# Nanobody swaps against an archaeal baseplate protein

The starting design is a 125-residue nanobody: QVQLQESGGGLVQPGGSLRLSCAASGLPVSSFSTGWFRQAPGKEREFVAMIDFLLGDTDYADSVKGRFTISRDNGKNTVYLQMDSLKPEDTAVYYCAASRGWRFYSTEPAEYNSWGQGTQVTVSS

Its target is an archaeal baseplate protein: MALPKLNIVKHNLILPSTGKKYIFRPFLVKEEKILMMAMESGEATDMIHALRDIITSCVEGDIKVNDLPMFDIEYIFLQLRSRSIGEKTPITYSLENDNCEKVKGANCSYLVEINLDEVQVEKNKDHKDIIDLTKEIKIKMRYPKIEASAEIIGLDGEKLIDKTFSMIGDCMEYIMEREEMHQTSDYSQKEVDDFLNSLSSPQFREIQKFFDTMPKLRKEVTAKCSECGKENKRVLEGLGDFFV

Predicted starting complex, target first:
């Protein structure tokens, strides 16, 4: 005789990047274990792997999690959290160089309650995925994959520069020269790198604007120190700020 | 997590010069974009200058362009703001700030998540 199968309430979500609809279930204990283990490890790459595994397990259909930008992954996880544990969550944070007037030797601990259902992926009206480099040349950009973002974590110096340029190159989907389309997948990595390295500083700045204006999961809050009552305004962004 | 500490503020006559320093610890200054902001009493914090982490490109508020210069010294893990031809309207608390992860260029305070304590600059008439 098999053990009983429990009914699971399912929910809808709309993917911020594409507008595609998916169905998901809340966390089960197995997903909570994955999350807790990643949180205890403290490694950013472990957290990224956990998020990918949890989303793959909870979201129905052909969702290609490895191809999603981080803001989609963060949004999906925030929806999962809201339906699994509850939409209201206390958030605490402290700031460097911020001394509490009431508790000597300690920074203020700011506290605010957030309704996760009210957190949105903020879109920038100036964001464009087609970049005009010259009158005759355009680049179609795509969002960086979660794997690429993970590779940059903790790098500095020459390695950070090299990996950042590699990731930017991977985000170029095609180059349009007047009427001719050049799919970057038809070229070697060196050929794409050489094109990217040939840009002037102003041309490269236009590509940087794509990344700076990408959609972001964020919310502005006004929090109070639990001890002295000092107020702080802050923009919370990404899972690091929403999940303590 | 990066920690930032400003220094170099003080009292200066109109037309004078000051150099502000922003010493960073915890992360290299080459891994984040750095901004300088200022806040006069009763006003909102406003953008002054920034230097991007990737190529070291700079930008300035119109009110300081040509008078202020931002620079970065990776060996000392410090960002500088050279302020020349100072005016009474430059009087403010000056803050340095580190960008949120993976930001190249921004003039908005919301794009910066680590801030120094501030240093007072006073330009007396």
């Amino acid at each position: 005789m098999a053990l009983p199968k429990l009914n699971i309430v399912k929910h809808n979500l709309i993917l911020p990047s594409t507008g595609k609809k998916y169905i998901f279930r809340p966390f089960l204990v197995k997903e909570e274990k994955i999350l807790m283990m990643a949180m205890e490890s403290g490694e950013a790459t472990d957290m990224i792997h956990a998020l990918r595994d949890i989303i793959t397990s909870c979201v129905e259909g052909d969702i290609k999690v490895n191809d999603l930008p981080m803001f989609d992954i963060e949004y999906i996880f925030l929806q999962l959290r809201s339906r699994s544990i509850g939409e209201k969550t206390p958030i605490t944070y402290s700031l460097e160089n911020d001394n509490c007037e009431k508790v000597k030797g300690a920074n203020c601990s700011y506290l605010v309650e957030i309704n996760l259902d009210e957190v949105q992926v903020e879109k920038n009206k100036d964001h464009k995925d087609i970049i005009d480099l010259t009158k005759e040349i355009k680049i179609k950009m795509r969002y960086p994959k979660i794997e690429a973002s993970a590779e940059i974590i903790g790098l500095d110096g020459e390695k950070l520069i090299d990996k950042t340029f590699s990731m930017i190159g991977d985000c170029m989907e095609y180059i349009m020269e007047r009427e001719e389309m050049h799919q970057t997948s038809d070229y070697s990595q060196k050929e794409v790198d050489d094109f990217l390295n040939s840009l002037s500083s102003p041309q490269f700045r236009e590509i940087q604007k794509f990344f700076d204006t990408m959609p972001k999961l964020r919310k502005e809050v006004t929090a109070k120190c639990s001890e002295c009552g000092k107020e702080n305004k802050r923009v919370l962004e990404g899972l690091g700020d929403f999940f303590v | 997590q990066v920690q930032l500490q400003e220094s170099g503020g003080g009292l200066v006559q109109p037309g004078g010069s000051l150099r502000l320093s922003c010493a960073a610890s915890g992360l290299p200054v080459s891994s984040f974009s750095t901004g300088w902001f200022r806040q006069a009493p009763g006003k909102e914090r406003e953008f002054v200058a920034m230097i991007d982490f990737l190529l070291g490109d700079t930008d300035y508020a119109d009110s300081v362009k040509g008078r202020f210069t931002i620079s970065r010294d990776n060996g000392k893990n410090t960002v500088y703001l050279q302020m020349d031809s100072l005016k009474p309207e430059d009087t403010a608390v000056y803050y340095c700030a580190a960008s949120r992860g993976w930001r190249f260029y921004s003039t908005e305070p919301a794009e910066y998540n680590s801030w120094g304590q501030g240093t007072q600059v006073t330009v007396s008439s």

All structures and binding effects here are computed predictions, not laboratory measurements. Numbering runs sequentially along each chain rather than by an antibody scheme.

In CDR2, Leu54 and Leu55 rest on a hydrophobic target patch around Phe165 and Phe204. In CDR3, Trp102 and Phe104 meet target Phe211, while the backbone at 104 and 105 hydrogen-bonds to target Asp212. The binder's Arg100 and Arg103 both pair with target Glu237. This design is the first reference, and every swap is in the binder.

## 1. Arg103Thr

Arg103 pairs with target Glu237 but lies against the like-charged target Lys216. The candidate scores below the reference. Thr103 only grazes the target, so losing the salt bridge probably costs more than relieving the repulsion gains.

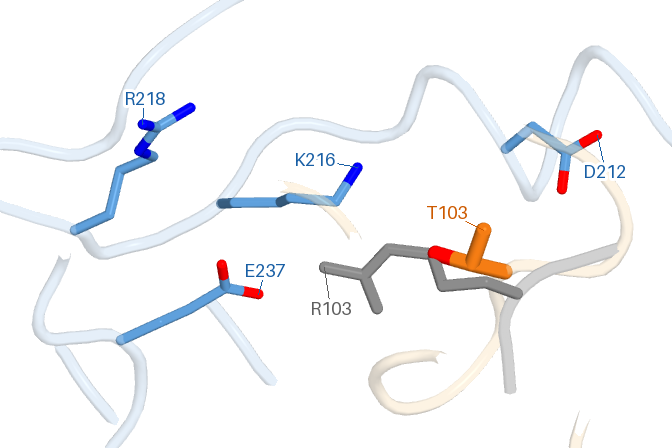
Arg103Thr near target Asp212, Lys216 and Glu237, with the old side chain gray, the new one orange and target residues blue. The close-ups each come from a single predicted structure, whose polar contacts are dashed; a bond that most other predictions lack is treated as absent in the text.

## 2. Asp52Glu/Arg103Thr/Asn113Arg

Arg103Thr returns alongside swaps at Asp52 and Asn113, which brush target Gln208 and Arg234, respectively. The predicted effect is strongly positive, and this becomes the reference.

The longer Glu52 hydrogen-bonds to target Gln208, while Arg113 finds no stable partner. Since Thr103 alone is unfavorable, the gain presumably comes from one or both of the other swaps, or from the combination.

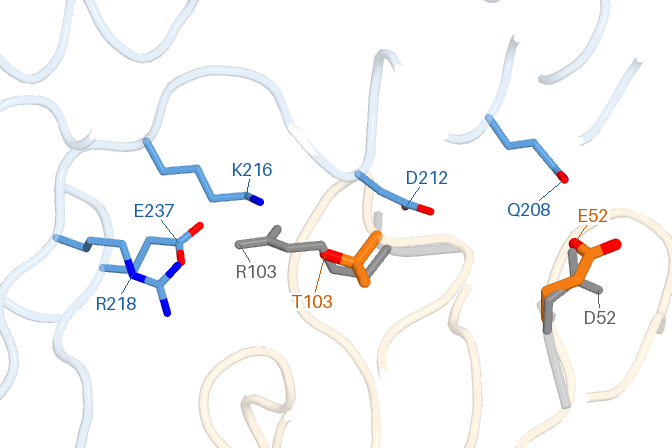
Arg103Thr and Asp52Glu with target Gln208, Asp212, Lys216 and Glu237.

## 3. Leu55Ile

Leu55 lies against target Phe165 and Phe204. Predicted affinity is essentially unchanged, so the reference stays. Isoleucine keeps both contacts, suggesting that this patch accepts either aliphatic shape.

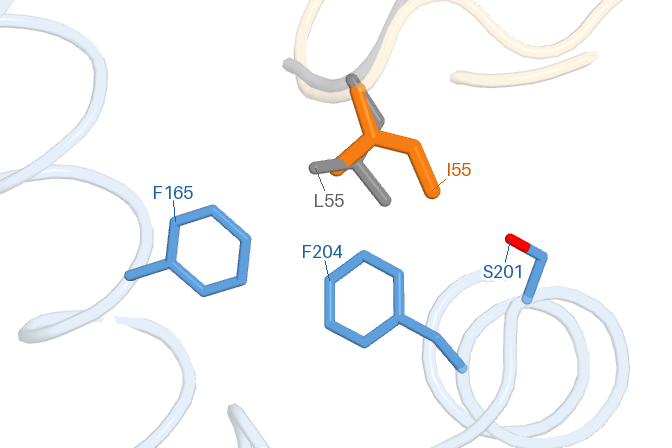
Leu55Ile beside target Phe165 and Phe204.

## 4. Gly101Tyr

Gly101, in CDR3, has no lasting contact with the target. The swap is expected to enhance affinity and is carried forward. Tyr101 settles against target Ile152, Thr164 and Met167 and hydrogen-bonds to that threonine, apparently filling space that glycine leaves empty in this pose.

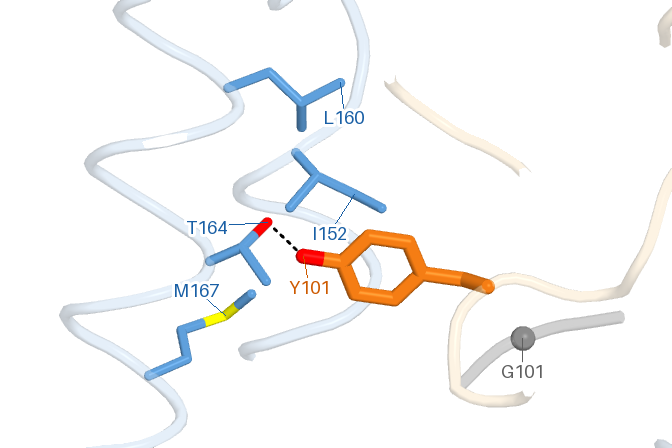
Gly101Tyr among target Ile152, Thr164 and Met167.

## 5. Ser33Asn

Ser33, in CDR1, has no regular target partner. This candidate is a poorer predicted binder. Asn33 finds no partner either, but Arg100 loses its salt bridge to target Glu237 and Tyr101 its hydrogen bond to target Thr164. An indirect loop rearrangement may outweigh the new contacts made by binder Ser31 and Phe53.

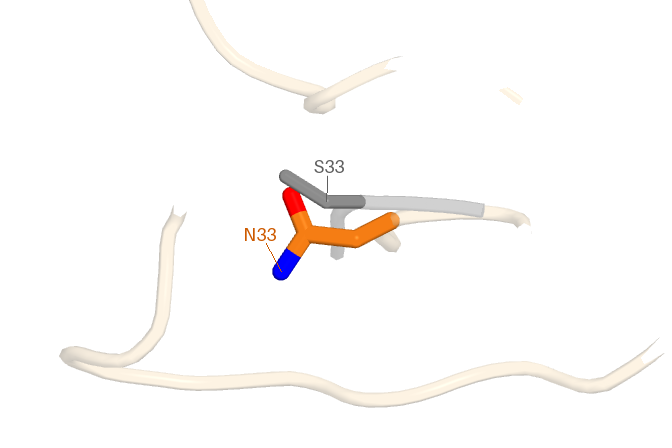
Ser33Asn, with no target residue near enough to draw.

## 6. Pro28Tyr/Asp59Leu/Tyr105Val

Pro28 in CDR1 touches target Asp156, Asp59 in CDR2 pairs with target Arg205, and Tyr105 covers target Arg205 and Gln208. Together, the swaps score below the reference.

Tyr28 merely skims the surface, Leu59 gives up the salt bridge, and Val105 keeps its backbone hydrogen bond but loses target Gln208. A thinner hold on that helix is a plausible cause.

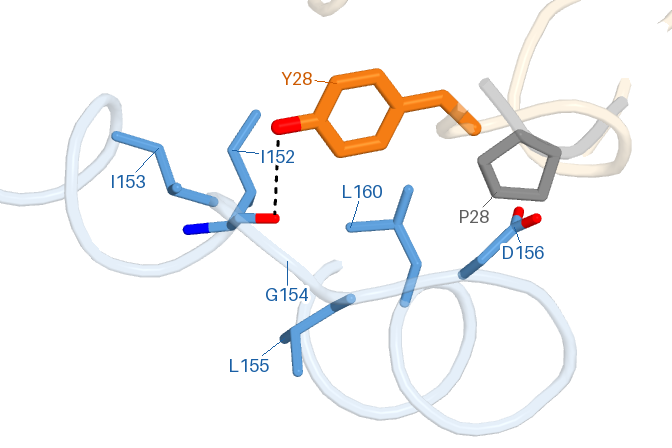
Pro28Tyr along the target stretch from Ile152 to Asp156.

## 7. Asp57Phe/Arg100Asn/Tyr101Arg

Asp57 in CDR2 grazes target Ser201, Arg100 bonds to target Glu237 and the Val235 backbone, and Tyr101 sits by target Thr164. The predicted effect is strongly negative.

Phe57 leans on target Arg205, which loses binder Asp59 and Tyr105. Asn100 offers target Glu237 only a hydrogen bond, and Arg101 retains only target Ile152. Lost salt bridges and a charge on hydrophobic surface could both contribute.

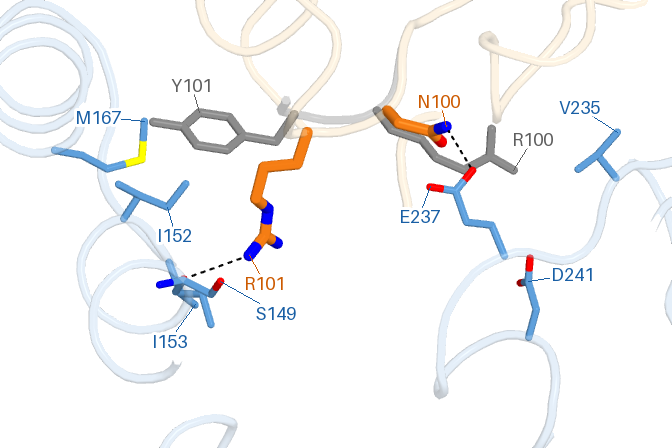
Tyr101Arg and Arg100Asn with target Ile152, Met167, Val235 and Glu237.

## 8. Leu54Gly/Asp57Asn/Tyr101His

Leu54 nestles among target Ile161, Thr164, Phe165 and Phe204. Asp57 is peripheral, and Tyr101 meets target Ile152, Thr164 and Met167. The candidate scores far below the reference.

The nanobody cannot be placed reliably, so its new contacts are unknown. Removing the well-surrounded leucine side chain is a reasonable suspect, though that swap is not isolated.

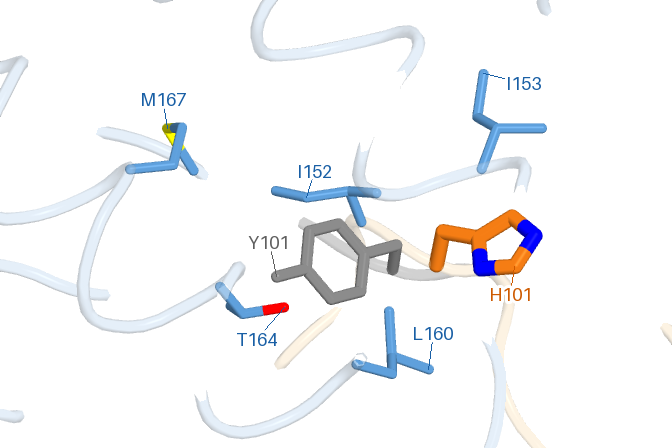
Tyr101His with target Ile152, Thr164 and Met167.

## 9. Tyr101Asn/Thr103Tyr/Phe104Thr

Tyr101 bonds to target Thr164, Thr103 brushes target Asp212, and Phe104 lies across target Gln208, Phe211 and Asp212. These swaps are expected to reduce affinity sharply.

The pose shifts. Asn101 and Tyr103 hydrogen-bond to target Glu237 and Tyr103 reaches target Phe211, but Thr104 loses both the packing and the backbone bond to target Asp212. A ring at 103 seems unable to replace those removed.

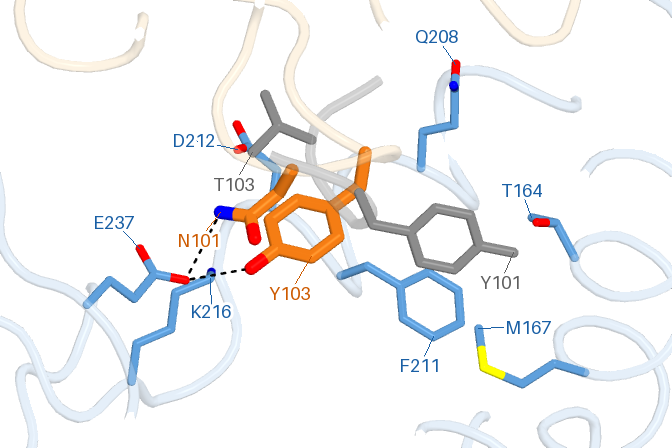
Thr103Tyr and Tyr101Asn near target Thr164, Phe211, Asp212 and Glu237.

## 10. Leu55Ile/Ser99Arg/Tyr101Leu/Tyr105Phe

Leu55 touches target Phe165 and Phe204, and Ser99 in CDR3 has no stable partner. Tyr101 sits by target Thr164, and Tyr105 by target Arg205 and Gln208. The candidate is a better predicted binder and becomes the reference.

Ile55 and Phe105 preserve the old contacts, Arg99 adds none, and Leu101 only grazes target Glu237. In a shifted pose, Phe53 gains target Leu160 and Ile161, Ser31 bonds to the backbone of target Gly157, and Arg100 trades target Glu237 for Asp156. This reseating may explain why Tyr101 becomes dispensable, but no single swap can be credited.

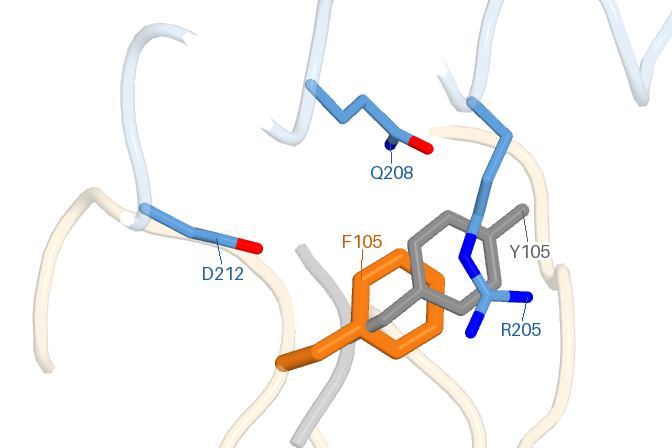
Tyr105Phe beside target Arg205, Gln208 and Asp212.

## 11. Phe104Tyr

Phe104 now contacts target Thr164, Gln208, Phe211 and Asp212. Adding a hydroxyl has a negative predicted effect. Tyr104 loses target Thr164, while Trp102 loses target Met70 and Thr103 loses target Phe211. The site may be too snug for an extra polar group.

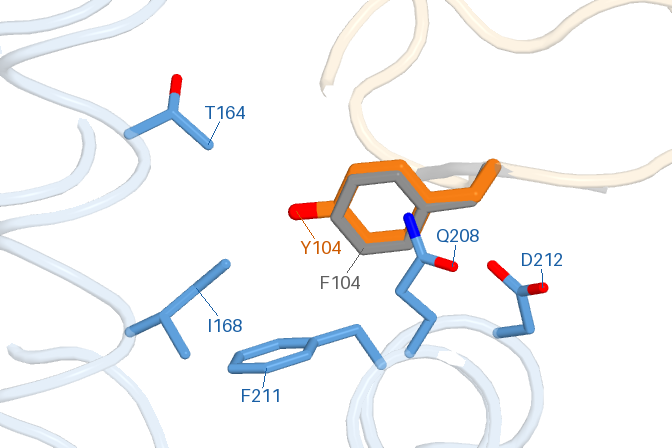
Phe104Tyr among target Thr164, Ile168, Gln208 and Phe211.

## 12. Glu52Arg/Phe53Tyr/Arg100Glu/Phe105Tyr

Glu52 bonds to target Gln208, and Arg100 pairs with target Asp156. Phe53 covers target Leu160 and Ile161, and Phe105 covers target Arg205 and Gln208. The result is a much poorer predicted binder.

Arg52 pairs with target Asp212 but approaches the positive target Arg205. Tyr53 leaves its hydrophobic partners for the same aspartate, Glu100 is unpaired, and Tyr105 loses its backbone bond. The charge reversals plausibly disrupt the fit.

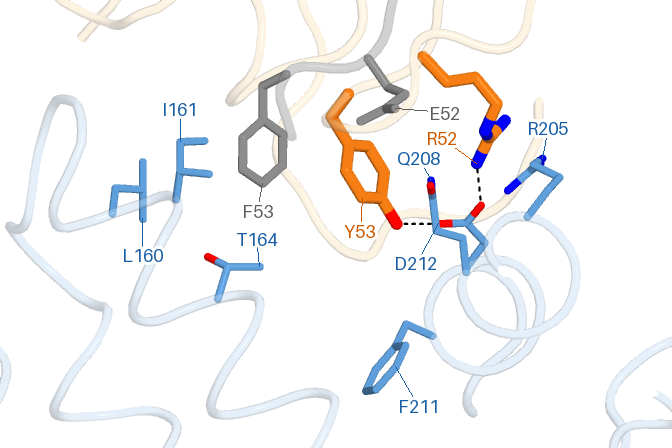
Phe53Tyr and Glu52Arg with target Leu160, Ile161, Arg205 and Asp212.

## 13. Ala110Gly

Ala110, in CDR3, touches target Lys233 and Arg234 and shares a backbone hydrogen bond with target Val235. The candidate scores about level with the reference and is not kept. Gly110 retains only the hydrogen bond, suggesting that the methyl group adds little.

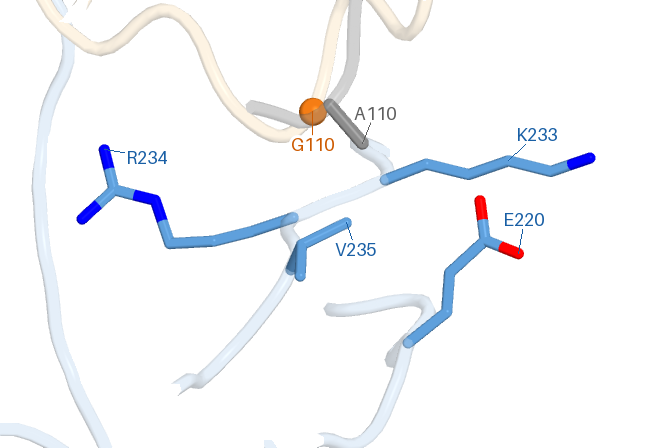
Ala110Gly beside target Lys233, Arg234 and Val235.

## 14. Asp59Ile

Asp59 forms a salt bridge with target Arg205. The predicted effect is roughly neutral, and the reference stands. Ile59 makes only glancing contact, so the bridge appears dispensable, perhaps because binder Asp57 can pair with the same arginine.

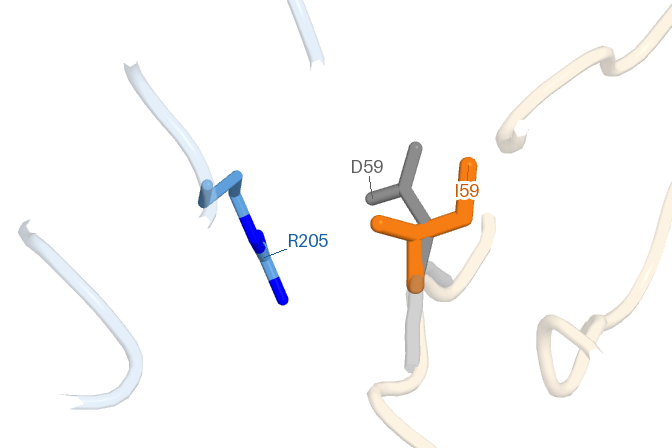
Asp59Ile next to target Arg205.

## 15. Ser31Glu/Trp102Leu/Thr103Leu/Phe105Trp

Ser31 bonds to target Gly157, and Trp102 sits among target Met70, Met167, Phe211 and Met214. Thr103 meets target Phe211 and Asp212, and Phe105 meets target Arg205 and Gln208. The set is expected to reduce affinity greatly.

Glu31 loses the hydrogen bond, Leu102 reaches only target Ile152, and Leu103 makes faint contacts. Trp105 holds its place and adds a hydrogen bond to target Gln208. Vacating the methionine-rich site is probably a major cost, although the swaps are not separated.

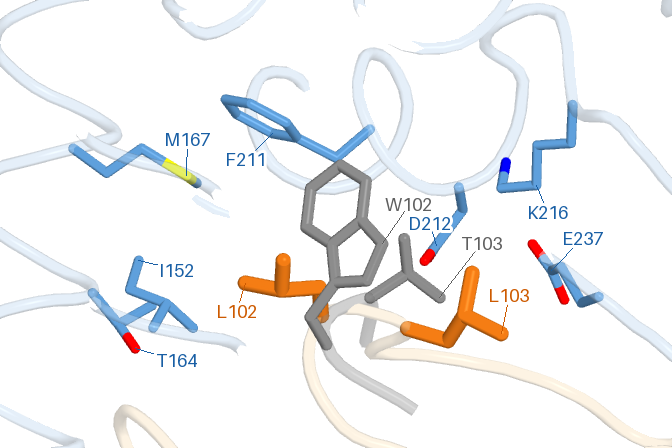
Trp102Leu and Thr103Leu near target Ile152, Met167, Phe211 and Asp212.

## What the predictions favor

Candidate 10 is the best design overall: QVQLQESGGGLVQPGGSLRLSCAASGLPVSSFSTGWFRQAPGKEREFVAMIEFLIGDTDYADSVKGRFTISRDNGKNTVYLQMDSLKPEDTAVYYCAARRLWTFFSTEPAEYRSWGQGTQVTVSS

It carries Asp52Glu/Leu55Ile/Ser99Arg/Gly101Leu/Arg103Thr/Tyr105Phe/Asn113Arg and scores far above the start, with a confidently modelled interface.

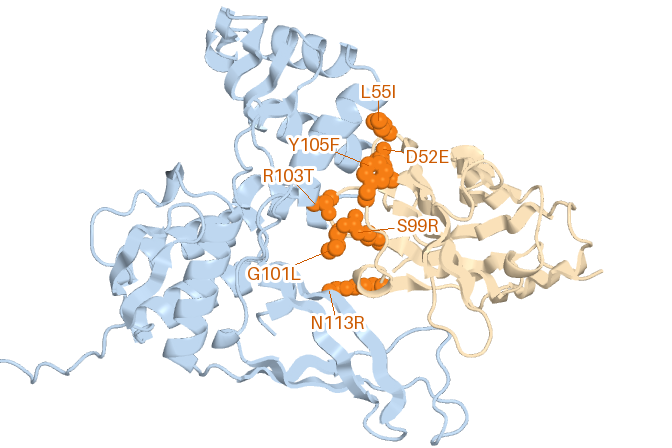
The final complex, with the target pale blue, the binder pale orange and side chains that differ from the start as orange spheres.

The predictions favor a hydrophobic center on the binder: Trp102 among the target's methionines, Phe104 against target Phe211, and Phe53, Leu54 and either leucine or isoleucine at 55 along the target patch spanning Leu160, Phe165 and Phe204. Of these, only 55 and 104 are tested singly. An aromatic ring at 105 suits target Arg205 and Gln208. Position 101 appears to depend on pose, with tyrosine helping in one and leucine accepted in another.

Around this center, the favored design has Glu52 reaching target Gln208, Arg100 and Arg113 paired with target Asp156 and Asp241, and backbone bonds to target Asp212 and Val235. Binder positions 59 and 110 show some tolerance.

The predictions argue against Tyr104 and Asn33 in the binder. On the less direct evidence of combined swaps, they also disfavor shrinking 54, 102 or 104, placing arginine, histidine or asparagine at 101, and reversing the charges at 52 and 100.